Tuning a minibinder against a cyanovirin-N domain protein

The target is a cyanovirin-N domain-containing protein from cyanobacteria (Cyanophyceae), and the sequence here may be just one domain of it. The site is an arginine-rich surface made mostly of strands, including a tryptophan-bearing stretch at the C-terminus.

Target sequence: MNPLGKEALAGNFSRSCGNIRVEQGQFLHATCKDRSANNRNTSLDLNSGIGNKDGHLTRSGGYISTCKNIKWDGGTTLQADCRTYSKDWRTGTKLDLNRVISNQDGNLTFDRNTSWRRR

Starting minibinder, 82 residues: VSKEIDKLLKKMSLEELAEYGKRLANEAENGDSAARRFWKRAARELQRQMEAAGYEYNEPDIDASEYYEMADEAEEIIRELQ

Predicted structure:
Amino acid sequence: MNPLGKEALAGNFSRSCGNIRVEQGQFLHATCKDRSANNRNTSLDLNSGIGNKDGHLTRSGGYISTCKNIKWDGGTTLQADCRTYSKDWRTGTKLDLNRVISNQDGNLTFDRNTSWRRR
Amino acid sequence: VSKEIDKLLKKMSLEELAEYGKRLANEAENGDSAARRFWKRAARELQRQMEAAGYEYNEPDIDASEYYEMADEAEEIIRELQ
Repeated sequence: MNPLGKEALAGNFSRSCGNIRVEQGQFLHATCKDRSANNRNTSLDLNSGIGNKDGHLTRSGGYISTCKNIKWDGGTTLQADCRTYSKDWRTGTKLDLNRVISNQDGNLTFDRNTSWRRR
Repeated sequence: VSKEIDKLLKKMSLEELAEYGKRLANEAENGDSAARRFWKRAARELQRQMEAAGYEYNEPDIDASEYYEMADEAEEIIRELQ
């Protein structure tokens, strides 16, 4: 049975993935259940889908080039100091990766849409 | 008092509310006392107006930094509706 059932519309990859780690502040690795409940090792380049907008980590891309002091909390939260439009640093900006990443049939995938969902 | 803020927010257009939300989120994160008091109400009104436009927000419990993103993404959607 697919553990992602009724609430797996977007995000929340940690509900069906374990052994979660972030390497080099950029590469997310996990073991995720596929549609058949088999475990699959998967990884995702966070820089391809996370960016910096005015010092906030957002779903876009390229945060590595304008953020520094990138930390991971051992779970699903990424933290960094990111450049603002006014050329200051917003220190300690955080992003819960569950907001922007889902498990799609055993693969870590960025949600293509915003947290706004068309009805 | 708090009902007066809700009335003011309901008079704002969707475009105005999204732009206001980004500023309010930044002010709240910078420690502004009024922004800390009112940003959740502004977020709720943005959610209500976006729902009327056919969009549901997928995250029910957000902080001020997440409100910035919510408002910024709403602004992008509003531009596409134009």

All structures and outcomes here are computed rather than measured, so read every effect on binding as a prediction.

The binder starts with its short strand and flanking loops making backbone hydrogen bonds to target S115, R117 and R119. Helices 3 and 4 gather around target W116, helix 4 also offers acidic side chains to target K53, R59 and R99, and helix 2 reaches target H56 and R90. Each candidate is made from, and compared with, the best design so far, called the working design. Residues belong to the binder unless marked as the target's.

1. N58Y/E59D changes the loop after the strand, where N58 pairs its backbone with target S115 and E59 rests against target R99. The prediction is essentially unchanged, so the start remains the working design. Y58 keeps the backbone bond and lies against target S115 and R117. D59 gains a salt bridge to target R99 while E69 loses its own, so the changes may cancel.

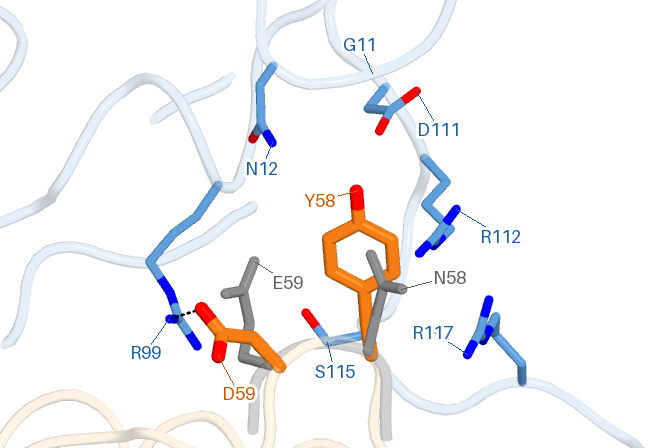
N58Y/E59D near target R99, S115 and R117, with old side chains gray, new ones orange and target residues blue. Here and below, any dashes link polar atoms that lie close in one sampled model; only those that persist from model to model count as bonds in the text.

2. Y20F/Y68R involves Y20 in helix 2, which has no consistent target contact, and Y68 in helix 4, which leans on target H56. The candidate scores below the working design. It has no reliable modeled placement, but trading an aromatic ring for a positive charge near target K53 is a plausible cost.

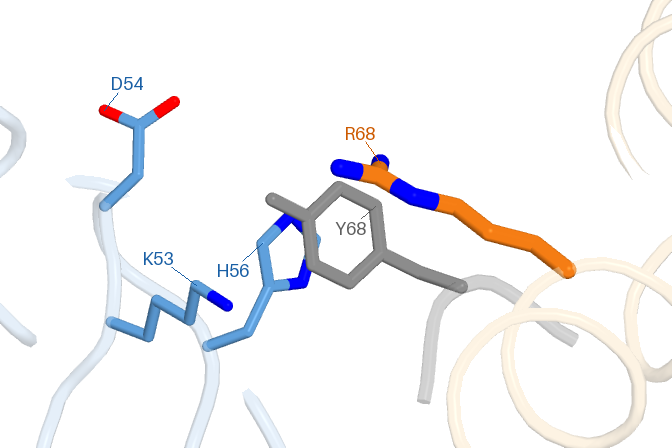
Y68R beside target K53, D54 and H56.

3. N30S/E69S replaces N30 in helix 2, which grazes target R90, and E69 in helix 4, which forms salt bridges with target R59 and R99. The calculation shows no real difference, and neither substitution is kept. S30 has no lasting contact, S69 only brushes target L57 and T58, and E76 loses its bridge to target K53. The E69 bridges therefore look dispensable.

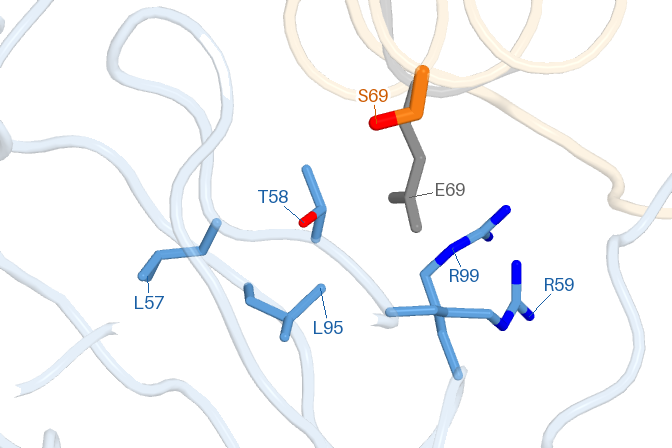
E69S with target L57, T58, R59 and R99.

4. E56Q/E73Y removes two acids. On the strand, E56 pairs its backbone with target R117 and touches target R119. In helix 4, E73 bridges to target R59, touches target T114 and bonds to the backbone of target S115. The result is a large predicted loss. The new contacts are uncertain, though losing two negative charges beside so many arginines could explain it.

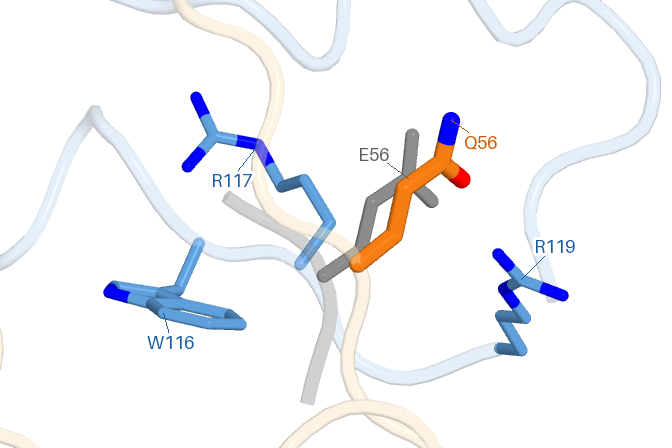
E56Q alongside target W116, R117 and R119.

5. E56R/E73Y changes the same glutamates, partners of target R117 and R59 respectively. This candidate comes out far behind in the prediction, without a dependable bound structure. R56 may repel the target's terminal arginines, but both candidates share E73Y, which could account for much of either loss.

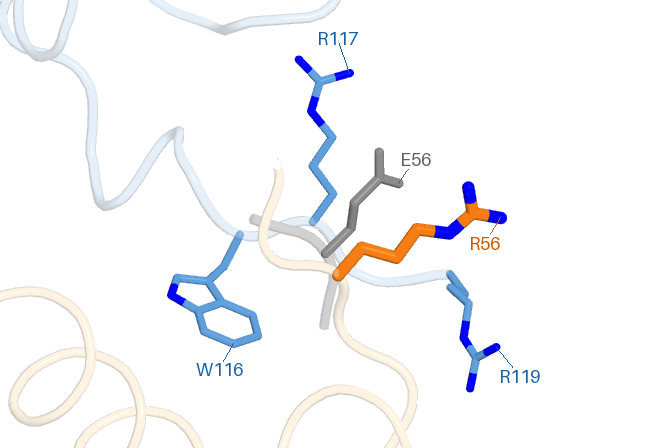
E56R alongside target W116, R117 and R119.

6. N26D/Q47M alters N26 in helix 2, hydrogen-bonded to target H56 and R90, and Q47 in helix 3, at the fringe of target W116. The pair is disfavored by the calculation, and its contacts are unresolved. Aspartate might seem suited to a nearby arginine, but it gives up asparagine's hydrogen bond donor. That may matter here, although the methionine could also contribute.

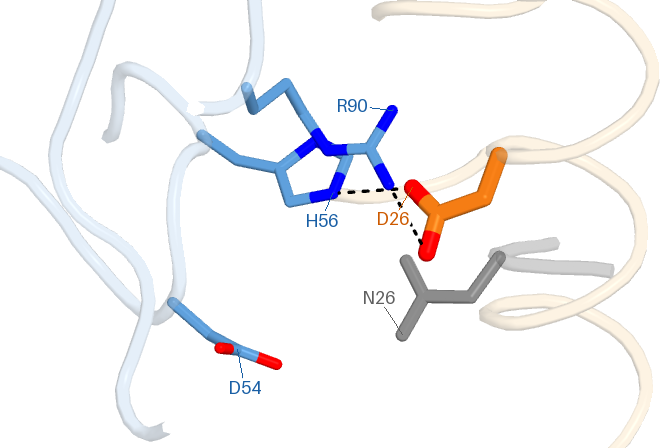
N26D near target D54, H56 and R90.

7. E56R/Y57W changes adjacent strand residues: E56 runs beside target R117 and R119, and Y57 sits against target S115 and W116. It underperforms badly in silico. No trustworthy arrangement emerges, so charge repulsion and crowding by the larger ring are only possible explanations.

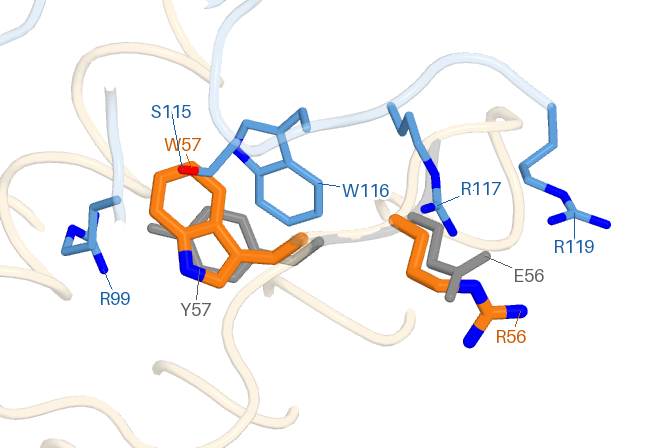
E56R/Y57W laid onto the working design's pose, with target R99, S115, W116, R117 and R119.

8. D72Y/I77L edits helix 4, where D72 forms a salt bridge with target K53 and I77 touches target W116. This is a predicted loss, with the binding geometry left unclear. Tyrosine cannot supply the charge pair, and leucine's different branching may fit the tryptophan less well.

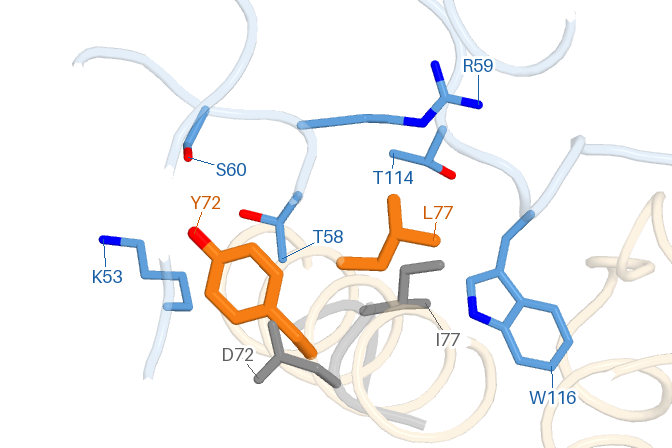
D72Y/I77L with target K53, R59 and W116 among the surrounding residues.

9. Y68T/M70F also falls in helix 4. Y68 contacts target H56, while M70 lies against target W116 and hydrogen-bonds to it through its own backbone. The candidate comes out behind in the prediction and cannot be placed reliably. Threonine may cover too little of the histidine, or a rigid phenyl ring may fit poorly where flexible methionine sits.

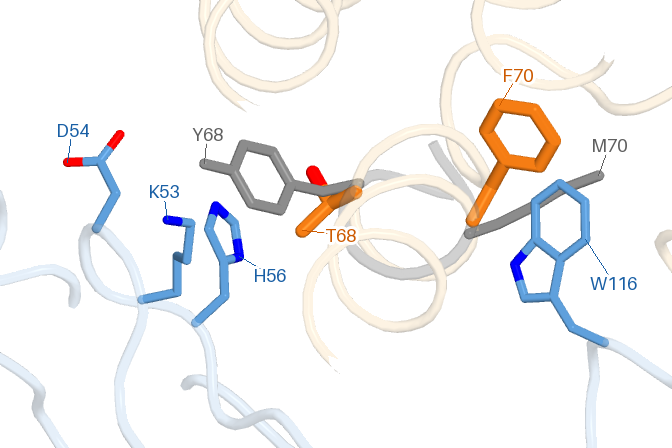
Y68T/M70F with target K53, D54, H56 and W116.

10. Y55K/Y68I replaces the strand tyrosine touching target W116 and R118, along with the tyrosine on target H56. It scores far below the working design. There are no dependable contacts to inspect, but two aromatic surfaces disappear and a lysine arrives beside an arginine, all potentially costly.

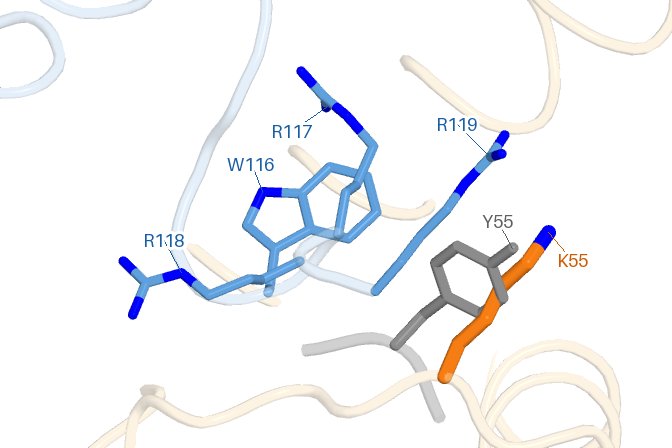
Y55K next to target W116, R117, R118 and R119.

11. Y57F/Y68I removes the hydroxyl from the ring against target S115 and W116, and again replaces the partner of target H56. The calculation strongly disfavors it and settles on no clear complex. Four candidates lacking Y68 have now fallen behind, which suggests that its ring matters, though each carries a second substitution.

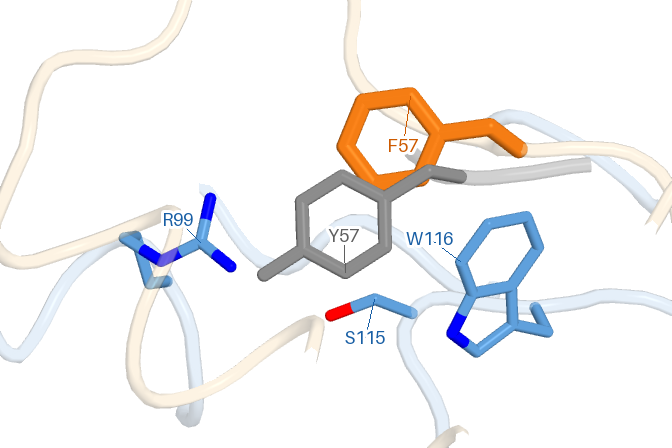
Y57F near target R99, S115 and W116.

12. N30D/E59Y revisits N30, at the edge of target R90, and E59, against target R99. The result is a predicted gain, and this becomes the working design. D30 forms a salt bridge with target R90. Y59 hydrogen-bonds to target R59 and the backbone of target R99, while lying against target R99 and S115. N58 and E73 also add hydrogen bonds to target S115. The new charge pair, the tyrosine's mix of ring and hydroxyl, or both may be responsible.

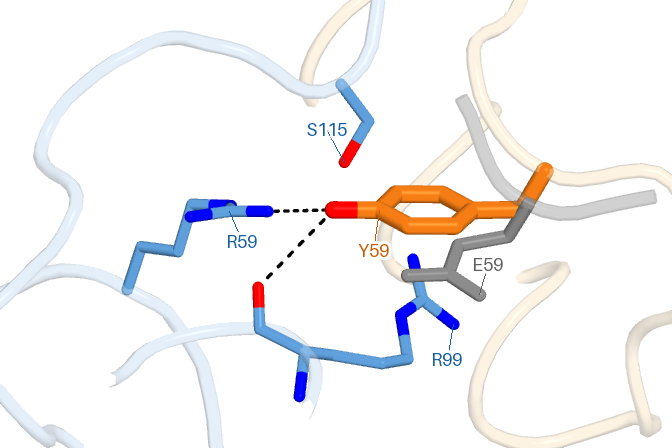
E59Y among target R59, R99 and S115.

13. E66W/A74L enlarges two helix 4 residues: E66, salt-bridged to target R99, and A74, in contact with target W116. A large predicted loss follows, and the bound arrangement is uncertain. Tryptophan removes a charge partner for the arginine, and leucine may need more room than the alanine site offers.

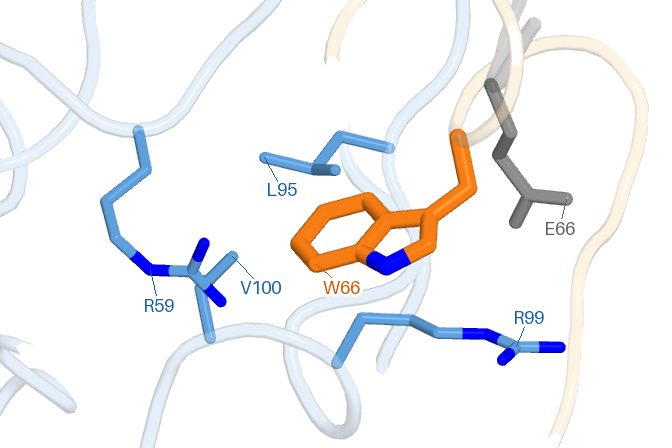
E66W with target R59, L95, R99 and V100.

14. Y57T/I77Y changes two residues flanking target W116. Y57 also touches target S115 and now hydrogen-bonds to target R99. The candidate scores far below the working design, with no reliable placement. Shrinking one wall of the tryptophan's pocket while enlarging another may spoil its shape.

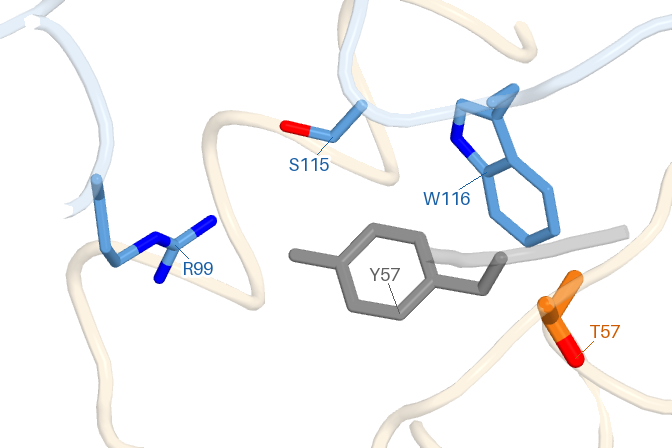
Y57T laid onto the working design's pose, near target R99, S115 and W116.

15. Y57H/E69I replaces that same tyrosine, along with E69, currently bridged to target R59. It comes out about level in the prediction and is not carried forward. H57 retains contact with target S115 and W116 without the bond to target R99, and I69 rests on target T58. E76 loses its bridge to target K53. A smaller polar ring seems adequate at position 57, at least in this pairing.

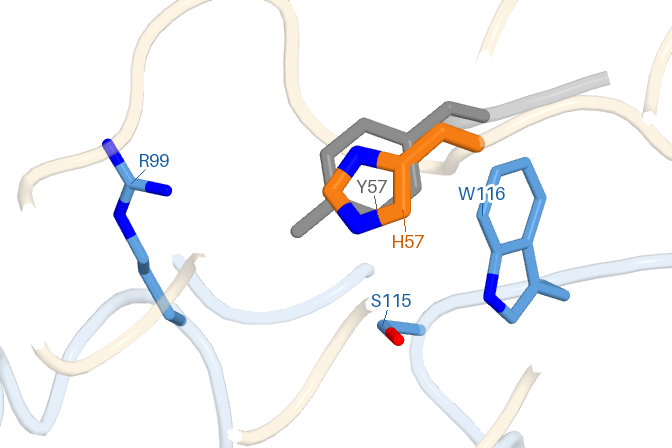
Y57H near target R99, S115 and W116.

16. A64P/E69D combines a helix 4 alanine that has no regular target contact with the glutamate bridged to target R59. This candidate outperforms the working design in silico and replaces it. D69 sits against target T58 and R59 and bonds to the latter's backbone, while Q47 gains contact with target W116 and N26 loses its hydrogen bond to target R90. The shorter acid may suit this close approach to the target strand. P64 stays off the interface, so contacts cannot explain any part it plays, though proline might steady the start of the helix.

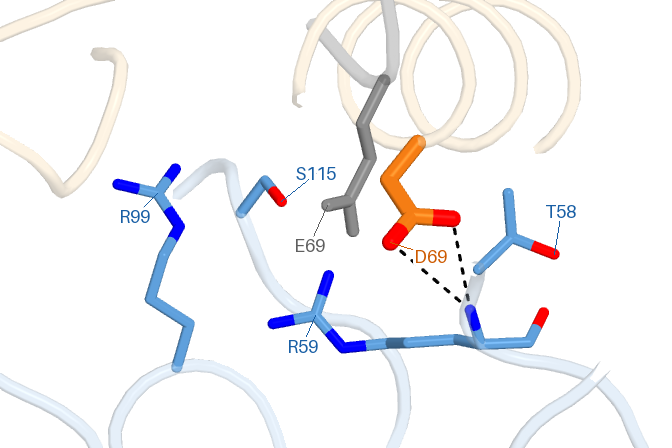
E69D with target T58, R59, R99 and S115.

17. N26Y/Y57T changes N26, now hydrogen-bonded to target D54 and H56, and Y57, which meets target R99, S115 and W116. The pair is heavily disfavored by the calculation, and its interface is unresolved. Tyrosine may be too bulky for the asparagine's polar site, and both candidates with ringless T57 show large predicted losses.

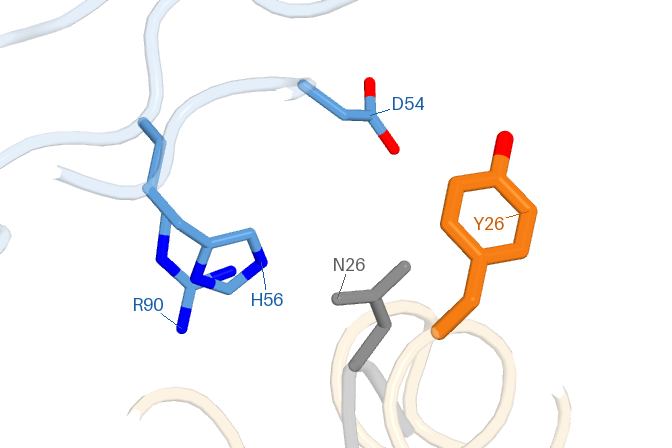
N26Y near target D54, H56 and R90.

18. E29S/E73D shortens two glutamates. E29 in helix 2 hydrogen-bonds to target H56, while E73 bridges to target R59, touches target N113 and bonds to target S115. The candidate comes out ahead in the prediction, and both substitutions are kept. S29 only skims target H56 and R90, and N26 gains contact with target R90. D73 preserves the salt bridge and the bonds to the side chain and backbone of target S115. The contacts do not clearly explain the gain, though a shorter acid may hold the same partners with less flexibility to lose.

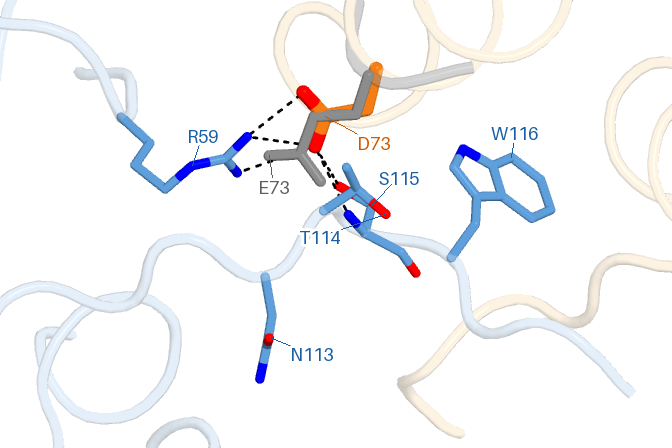
E73D among target R59, N113, T114, S115 and W116.

19. N26A/N58F replaces two asparagines. N26 bonds to target D54 and H56 and touches target R90, while N58 bonds to target T114, S115 and R117. It scores far below the working design. A26 makes only a backbone bond to target R90. F58 keeps the backbone pairing with target S115 and touches target R117, but its other hydrogen bonds vanish, as do those from Y57 and Y59 to target R99. This thinner polar network is the likely cause. Since an aromatic at 58 is tolerated in candidate 1, N26A may matter more, although the background differs.

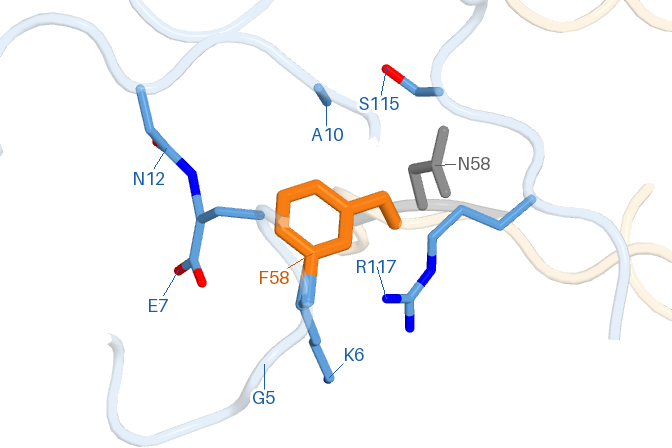
N58F with target N12, S115 and R117 among the nearby residues.

The best design overall is candidate 18, which carries E29S/N30D/E59Y/A64P/E69D/E73D and scores far above the start in the prediction.

Final sequence: VSKEIDKLLKKMSLEELAEYGKRLANEASDGDSAARRFWKRAARELQRQMEAAGYEYNYPDIDPSEYYDMADDAEEIIRELQ

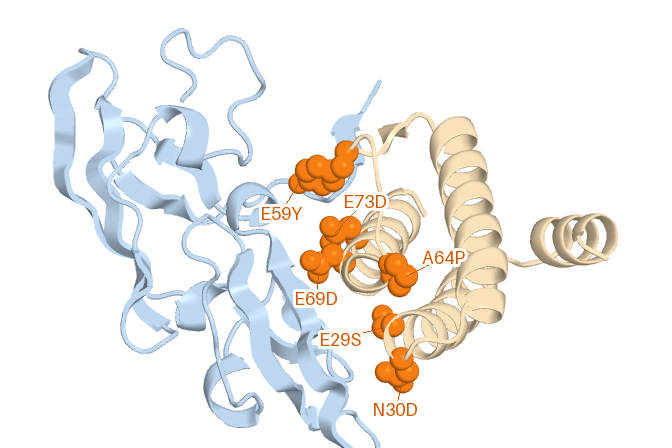
The final complex, with the target pale blue, the binder pale orange and side chains that differ from the start as orange spheres.

The predictions favor a binder that pairs its backbone with the target's C-terminal stretch and encloses target W116, here using L46, Q47, M50, Y55, Y57, M70, A74 and I77. Position 57 appears to suit a modest polar ring, tyrosine or histidine. Tyrosines are also favored at 59, against target R99, and at 68, against target K53, D54 and H56. Asparagines supply compact hydrogen-bonding groups at 26, facing target D54 and H56, and at 58, along target T114 to R117.

Around these, the predictions favor acids matched to the target's basic residues: D30 to target R90, E56 to target R117 and R119, E66 to target R99, D72 to target K53 and D73 to target R59. Position 69 is more permissive, with aspartate in the best design reaching the target backbone.

The calculation disfavors candidates that add positive charge at 55, 56 or 68, put large aromatics in place of the acids at 66, 72 or 73, add bulk around target W116, or replace N26 or Y68. Because every substitution is tested with a partner, these preferences are inferences from pairs, most persuasive where several candidates agree.